The surface covered by the binder was a helical face of a WXG100 family type VII secretion target from Mycobacteriales, where leucines and isoleucines lay among many charged side chains. The binder was a nanobody of 116 residues, numbered here sequentially rather than by an antibody scheme.

The target, possibly one domain of a larger protein: MAGVNADPSSLRTLRADIDRTQREIKQAIARTRGALRSAQWKDSMKDQFERELESTLRTLDAFDRNADQLKAHLDRKARELDQYLGR

The starting nanobody: EVQLVESGGGLVQAGGSLRLFCAASGFAFSFYDIAWLRQAPGKRREWVALIDLLGRTTYADSVKDRFTISRDNAKNTVSLQMNSLKPEDTAIYFCARDFATPFDLWGQGTQVTVSS

This is the structural model for those sequences.
């Protein structure tokens, strides 16, 4: 097996795995939102938690944007390899 | 600065179309649900459409099949395409974000006037 070649199918699999991870993170955040709404919790600890959560969301937003860029790159690479391989 | 800014409102004849935009800044936009609401003169503010953080959409019955909400996370924008406009669609349109505290951030609104 050629150790330097990337198979277009494996690149598309990685792209799909990244996409699934992004959606799973958003689903987890949606569950946290639901829990916060239903908790009827009103004190300074809730306020602090919400500030810390916003900071975490900003980090996740940066990851989400970087993942979008990586997915676009993987799509381009897979198409280029298909063309090179005559597929 | 954490804010939402609406644009695209104006005067249009019944049956016409408008596209509203909502530009977001200062928060992790892609992890919030965004809604459009509207307030007609003398009436309470009413919900129009919502797009969640996964891109799923829901609509009020009065606008279903005429309005389309969409989001662009790369540009931090939400839009509302409004087709087949009726005089009863005349209102100030607001976008709002939704998370743990529902609709905790609002824009200033954009006026839509539909003439008969």
């Amino acid at each position: 097996m050629a150790g330097v070649n990337a198979d277009p199918s494996s690149l598309r699999t990685l792209r799909a795995d990244i996409d699934r991870t992004q959606r799973e993170i958003k689903q987890a955040i949606a569950r946290t939102r639901g829990a916060l709404r239903s908790a009827q919790w009103k004190d300074s600890m809730k306020d602090q938690f919400e500030r810390e959560l916003e900071s975490t969301l900003r980090t996740l937003d940066a990851f989400d944007r970087n993942a979008d860029q990586l997915k676009a790159h993987l799509d381009r690479k897979a198409r280029e390899l298909d063309q090179y391989l005559g597929r | 600065e954490v804010q939402l800014v609406e644009s695209g409102g104006g005067l249009v004849q019944a049956g016409g179309s408008l596209r509203l935009f909502c530009a977001a800044s200062g928060f992790a936009f892609s992890f919030y649900d965004i809604a459009w609401l509207r307030q007609a003169p003398g009436k309470r503010r009413e919900w129009v459409a919502l797009i969640d953080l996964l891109g799923r959409t829901t609509y009020a019955d009065s606008v279903k099949d005429r309005f389309t909400i969409s989001r662009d996370n790369a540009k931090n924008t939400v839009s509302l395409q409004m087709n087949s406009l009726k005089p009863e669609d005349t209102a100030i349109y607001f976008c709002a974000r939704d998370f743990a505290t529902p609709f905790d951030l609002w824009g200033q609104g954009t006026q839509v006037t539909v003439s008969s």

Every structure and outcome below was predicted by computer, and none was tested in the lab. In each round, a script mutated the best design so far, the incumbent, and the result was compared with it.

Round 1 tried F27->W + A100->N. The binder's F27, in CDR1, only brushed target E54 and R58, while A100, in CDR3, rested on target L36. The calculation had no real preference, so the incumbent stayed. The tryptophan remained peripheral. The asparagine added hydrogen bonds to target E50 and, through its backbone, R37, but binder Y32 lost its bond to target E54. Gains and losses may have cancelled.

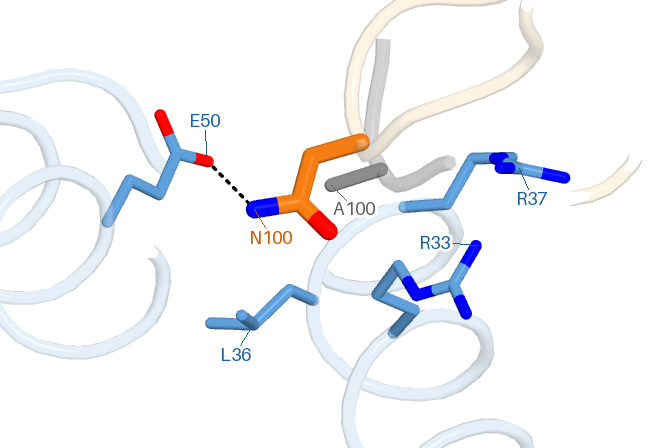
A100->N beside target R33, L36, R37 and E50, with the old side chain in gray, the new one in orange and target residues in blue. Throughout, dashed lines are the polar contacts of just the one model drawn; only those that persist from model to model count as bonds in the text.

Round 2 brought F31->L + P102->T. The ring of F31, in CDR1, lay among target I25, K26, I29, L57, L60 and D61, and the CDR3 proline leaned on target R37. The pair was strongly disfavored by the calculation. No reliable pose emerged, leaving no new contacts to inspect and no way to divide the blame.

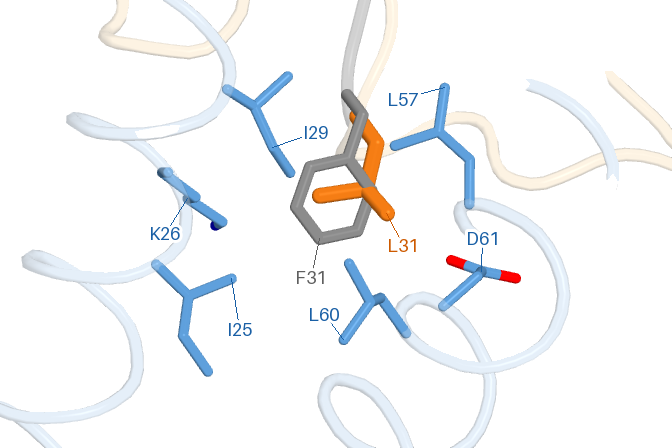
F31->L with target I25, K26, I29, L57, L60 and D61.

Round 3 made a single mutation in CDR1, A28->G. The alanine touched target L57 and R58, and its backbone hydrogen-bonded to E54. The calculation favored the glycine, which became part of the incumbent. It made little contact itself, but binder S30 gained a backbone hydrogen bond to target D61, F31 reached target D64, and binder R97 formed a salt bridge with target E54. Binder Y32 and L54 lost contact with target E54 and R23, respectively. Glycine's flexibility perhaps let the loop settle more comfortably.

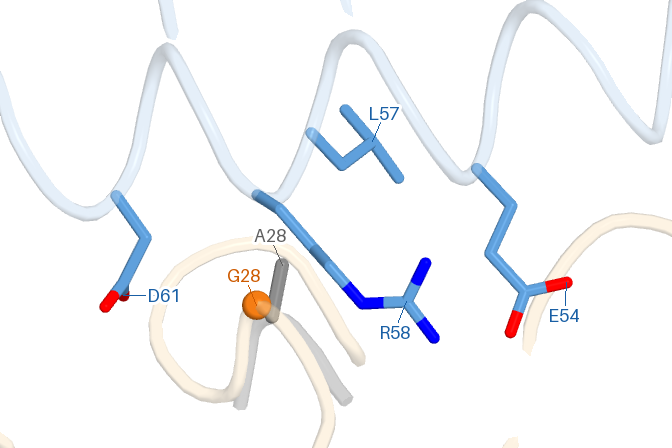
A28->G near target E54, L57, R58 and D61.

Round 4 turned to CDR2 with L53->F + L54->A. Both binder leucines lay against target K26, the first also touching I29 and the second Q27. This design was disfavored. The phenylalanine traded target I29 for A30, the alanine found no lasting contact, and binder F31 slipped off target D64. Shortening residue 54 probably gave up useful packing, though the new ring may have mattered too.

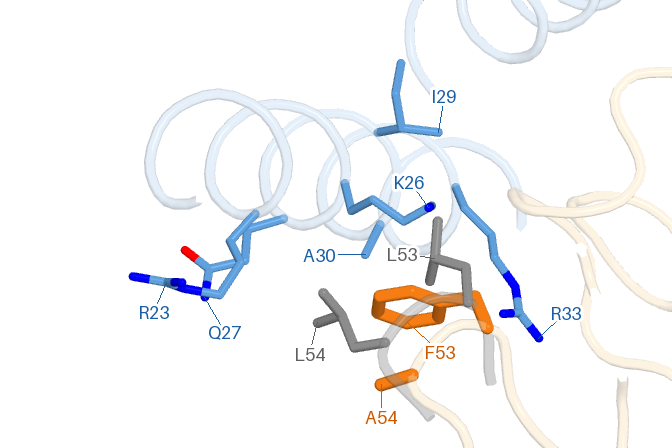
L53->F + L54->A with target R23, K26, Q27, I29, A30 and R33.

Round 5 combined F29->W + D33->S in CDR1. Binder F29 only skimmed target D61, whereas D33 formed a salt bridge with target R33. The calculation disfavored the result. The tryptophan merely grazed target D61 and R65, and the serine hardly reached R33. Losing the charge pair was the most visible cost.

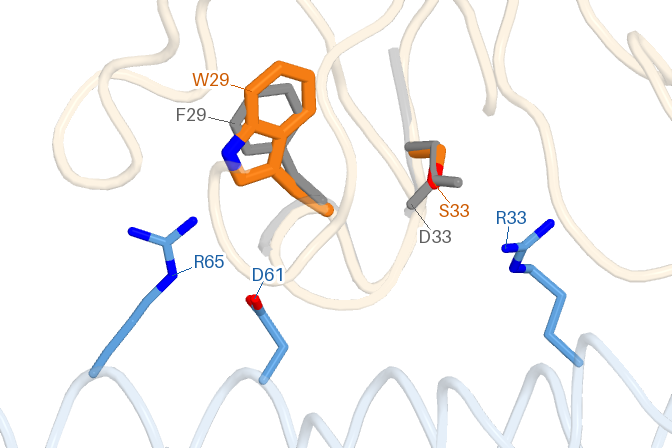
D33->S + F29->W with target R33, D61 and R65.

In round 6 the mutations were S30->Q + F99->Q. Binder S30 hydrogen-bonded to target D61. F99, in CDR3, covered target I29, R33, L53 and L57, with a backbone bond to R37. The calculation came down heavily against the pair. Q30 still bonded to D61 and touched target D64, but Q99 retained only the backbone bond. Binder F31 also lost target I25, and D33 lost its salt bridge. A polar amide was probably a poor cover for that greasy patch.

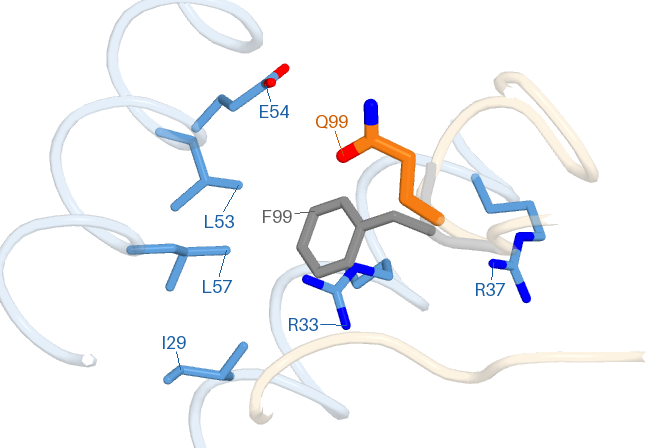
F99->Q among target I29, R33, R37, L53, E54 and L57.

Round 7 tested L53->I + F99->L, replacing the CDR2 leucine that touched target K26 and I29 and the same CDR3 ring. It was disfavored by the calculation. The isoleucine kept both neighbors. L99 held target R33 and L57 and gained a backbone bond to R33, but let go of target I29 and L53, while binder A100 picked up target E50. Reduced coverage at position 99 may have contributed, although neither mutation was tested alone.

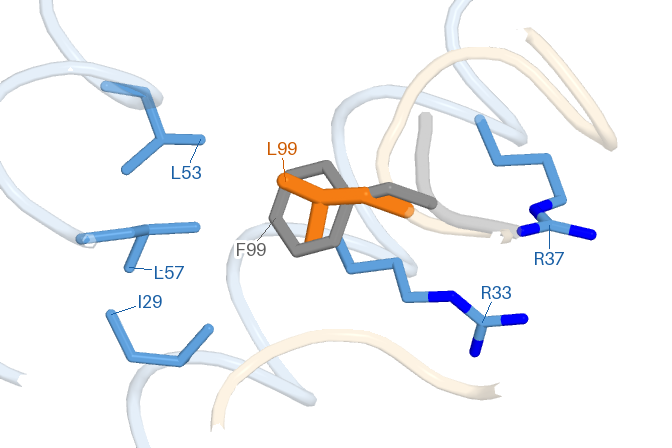
F99->L with target I29, R33, R37, L53 and L57.

Round 8 was F31->P, at the ring that spanned target I25, K26, I29, L57, L60, D61 and D64. The calculation disfavored it by a wide margin and could not place the binder with confidence. Proline both removed the large side chain and constrained the backbone, and either could have undone the fit.

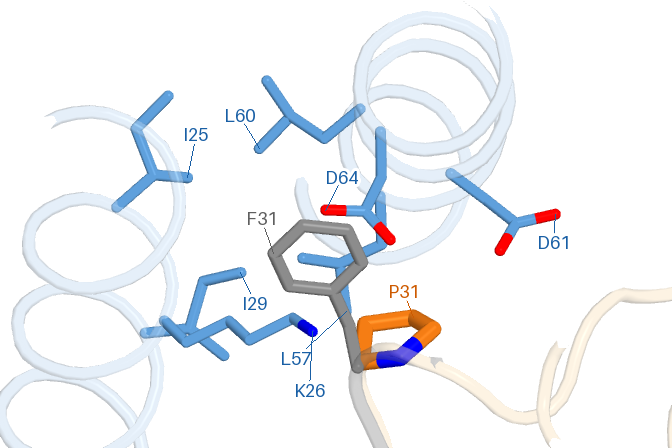
F31->P with target I25, K26, I29, L57, L60, D61 and D64.

Round 9 paired D33->G + F99->I, changing the salt-bridge partner of target R33 and the ring over target I29, R33, L53 and L57. The incumbent was favored over this variant. The glycine made no stable contact, and the isoleucine touched only R33. Binder F29 gained a backbone bond to target D61, but binder L53 and A100 lost packing and D98 lost its salt bridge to target R37. Loosening around both target arginines was a plausible cause.

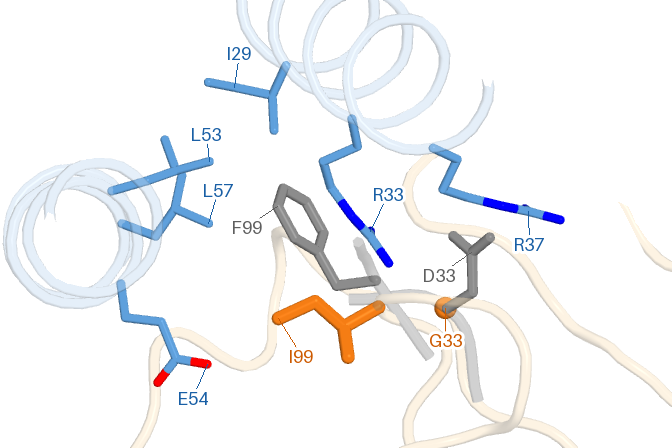
F99->I + D33->G with target I29, R33, R37, L53, E54 and L57.

Round 10 introduced S30->R + F99->M. The serine bonded to target D61 through side chain and backbone, and the phenylalanine still lay across target I29, R33, L53 and L57. This pair was favored by the calculation, and both mutations were carried forward. R30 kept the backbone bond to D61, bonded to the backbone of target D64, and formed salt bridges with D64 and D68, despite the like charge of target R65 nearby. M99 touched only R33 and kept the backbone bond to target R37. Binder F29 and F31 gained backbone bonds, while framework residues N73 and N76 lost their bonds to R65. A long cation reaching an acidic cluster seemed the likelier benefit, but the two effects could not be separated.

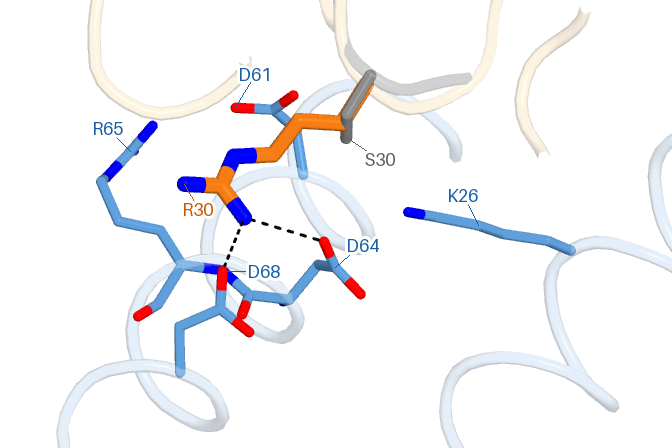
S30->R with target K26, D61, D64, R65 and D68.

Round 11 tried Y32->A + A100->V. The CDR1 tyrosine rested on target L57, and the CDR3 alanine by now only grazed target R33, L36, R37 and E50. The calculation favored the combination, making it the new incumbent. A32 had no persistent contact, but V100 nestled against target E50, L53 and E54, with a backbone bond to R37. Binder M99 moved its backbone bond from R37 to target R33, and F31 lost its own bond to R33. Valine may have filled space that alanine left empty, and removing the tyrosine may have made room for CDR3 to shift.

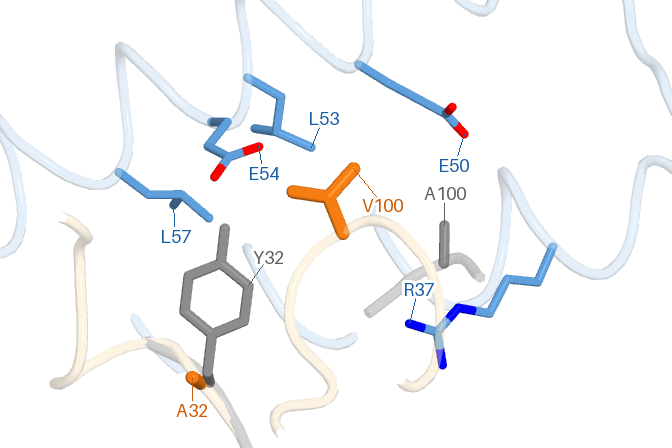
A100->V + Y32->A with target R37, E50, L53, E54 and L57, the old binder laid onto the new pose.

Round 12 changed only F31->Q, where the ring bridged target I25, K26 and I29 on one side and L57, L60, D61 and D64 on the other. It was sharply disfavored. The glutamine retained I29, L57 and L60 and bonded to the backbone of L60, but lost the rest. Binder R30 exchanged its bond to the D64 backbone for one to K26. New hydrogen bonds apparently could not replace a broad nonpolar surface.

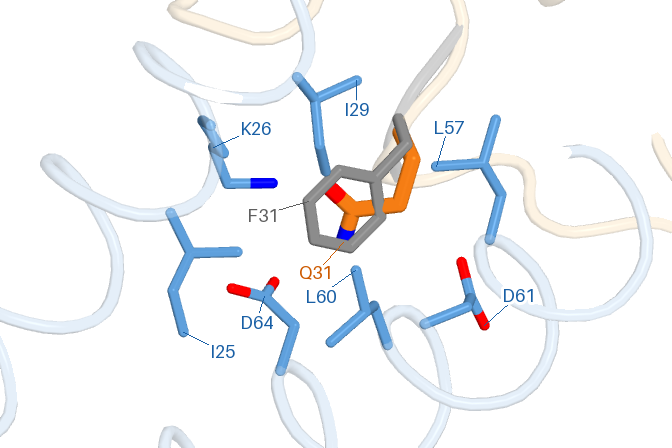
F31->Q among target I25, K26, I29, L57, L60, D61 and D64.

Round 13 joined F31->L + M99->T, altering that same ring and the methionine, which now lay on target E54 and L57. The calculation disfavored them. L31 kept target K26, L57, L60 and D61 and gained a backbone bond to R33, but missed I25, I29 and D64. T99 hydrogen-bonded to E54 and left L57. Both smaller side chains covered less of the nonpolar surface, which probably explained the decline.

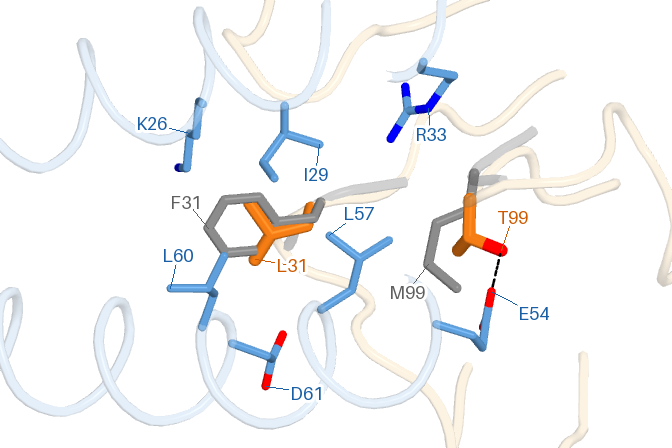
F31->L + M99->T with target K26, I29, R33, E54, L57, L60 and D61.

Round 14 applied F31->A + L54->T, to the CDR1 ring and to the CDR2 leucine lying along target R23, K26 and Q27. The design was strongly disfavored by the calculation. A31 was left with target L57 and a backbone bond to R33, and T54 scarcely met K26. Small gains at binder G26 and L53 evidently did not make up for the packing lost at both sites.

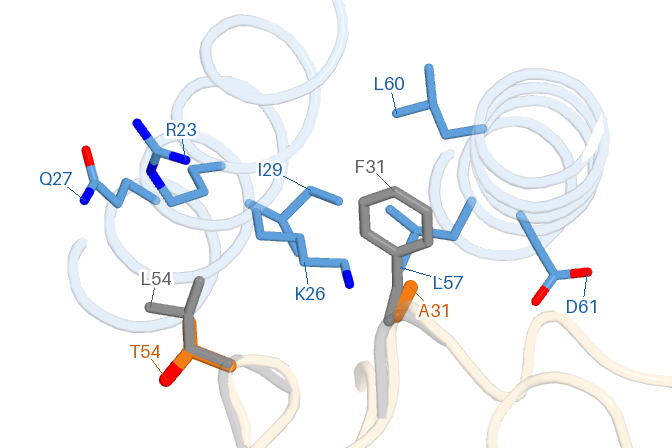
F31->A + L54->T with target R23, K26, Q27, I29, L57, L60 and D61.

Round 15 tested L53->R alone, at the binder leucine resting on target K26. The calculation greatly favored the incumbent. The arginine only brushed target K26 and D64, and binder R30 and M99 lost hydrogen bonds to the D64 backbone and to target R33, respectively. Leucine could lie along the lysine's hydrocarbon stem, whereas arginine probably brought an unwelcome like charge.

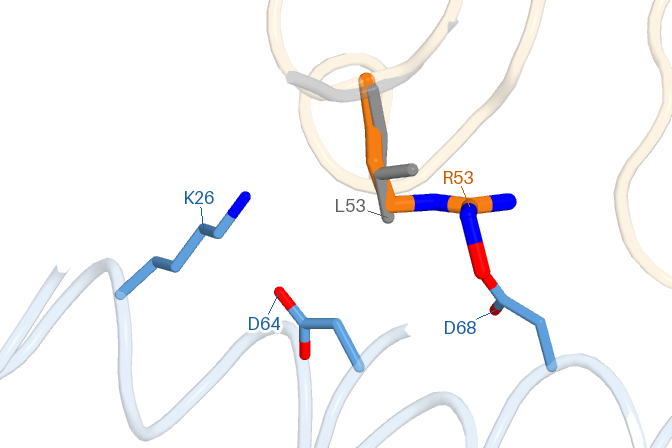
L53->R with target K26, D64 and D68, the old binder laid onto the new pose.

Round 16 made F27->M + L54->F. Binder F27 was at the fringe of target E54 and R58, and binder L54 touched target R23, K26 and Q27. The pair was disfavored. M27 stayed marginal, F54 swapped R23 for target A30, and binder R30 lost its bond to the backbone of target D64. These modest changes did not clearly explain the result.

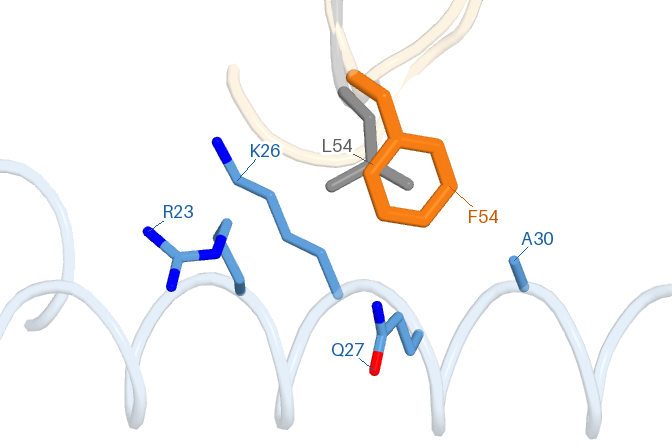
L54->F with target R23, K26, Q27 and A30.

Round 17 tried D33->Y + V100->R. The aspartate paired with target R33, and the valine sat against target E50, L53 and E54. The calculation disfavored this heavily. The pose shifted, with Y33 lying against R33 and R100 touching E50 and forming a salt bridge to E54. Position 100 lost target L53, and binder M99 lost target L57. The new charge pair seemingly could not repay the loss of the old one and of the nonpolar packing.

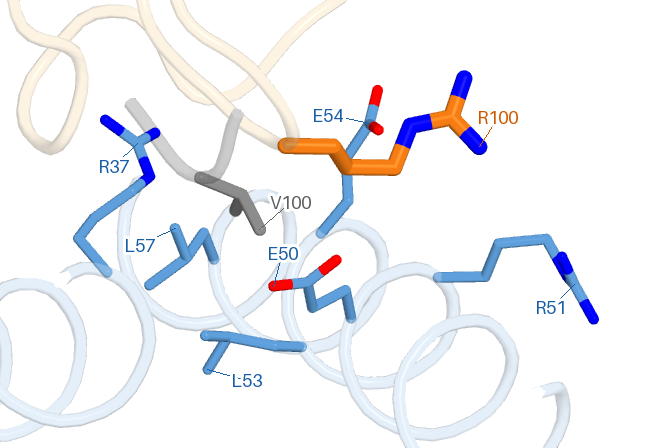
V100->R with target R37, E50, R51, L53, E54 and L57.

The best design overall was the one from round 11, carrying A28->G + S30->R + Y32->A + F99->M + A100->V. The calculation strongly favored it over the starting nanobody, and its interface was predicted with confidence.

Its sequence: EVQLVESGGGLVQAGGSLRLFCAASGFGFRFADIAWLRQAPGKRREWVALIDLLGRTTYADSVKDRFTISRDNAKNTVSLQMNSLKPEDTAIYFCARDMVTPFDLWGQGTQVTVSS

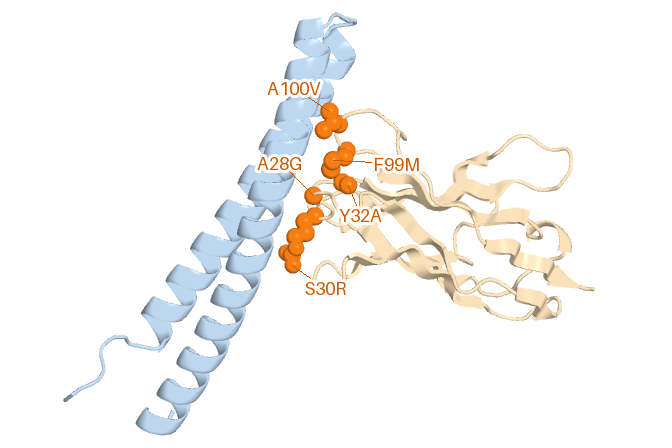
The whole final complex, with the target in pale blue, the binder in pale orange and side chains that differ from the start as orange spheres.

Above all, the predictions favored a large aromatic side chain at binder position 31, covering target I25, I29, L57 and L60. Every design that replaced this phenylalanine fared worse, including those with proline or glutamine as the only change. In CDR2 they favored leucines at 53 and 54 against target K26 and its neighbors, and in CDR3, methionine at 99 and valine at 100 over target L57 and L53. The CDR3 evidence came entirely from paired mutations.

Around this nonpolar core, the favored design matched the target's charges, with binder R30 facing target D64 and D68, D33 facing R33, D98 facing R37, and R97 facing E54. Small residues suited binder positions 28 and 32, though only the glycine at 28 was tested alone. The predictions argued against shrinking residue 31, placing a positive charge at 53, giving up the aspartate at 33, and trading nonpolar packing at 99 or 100 for polar contacts.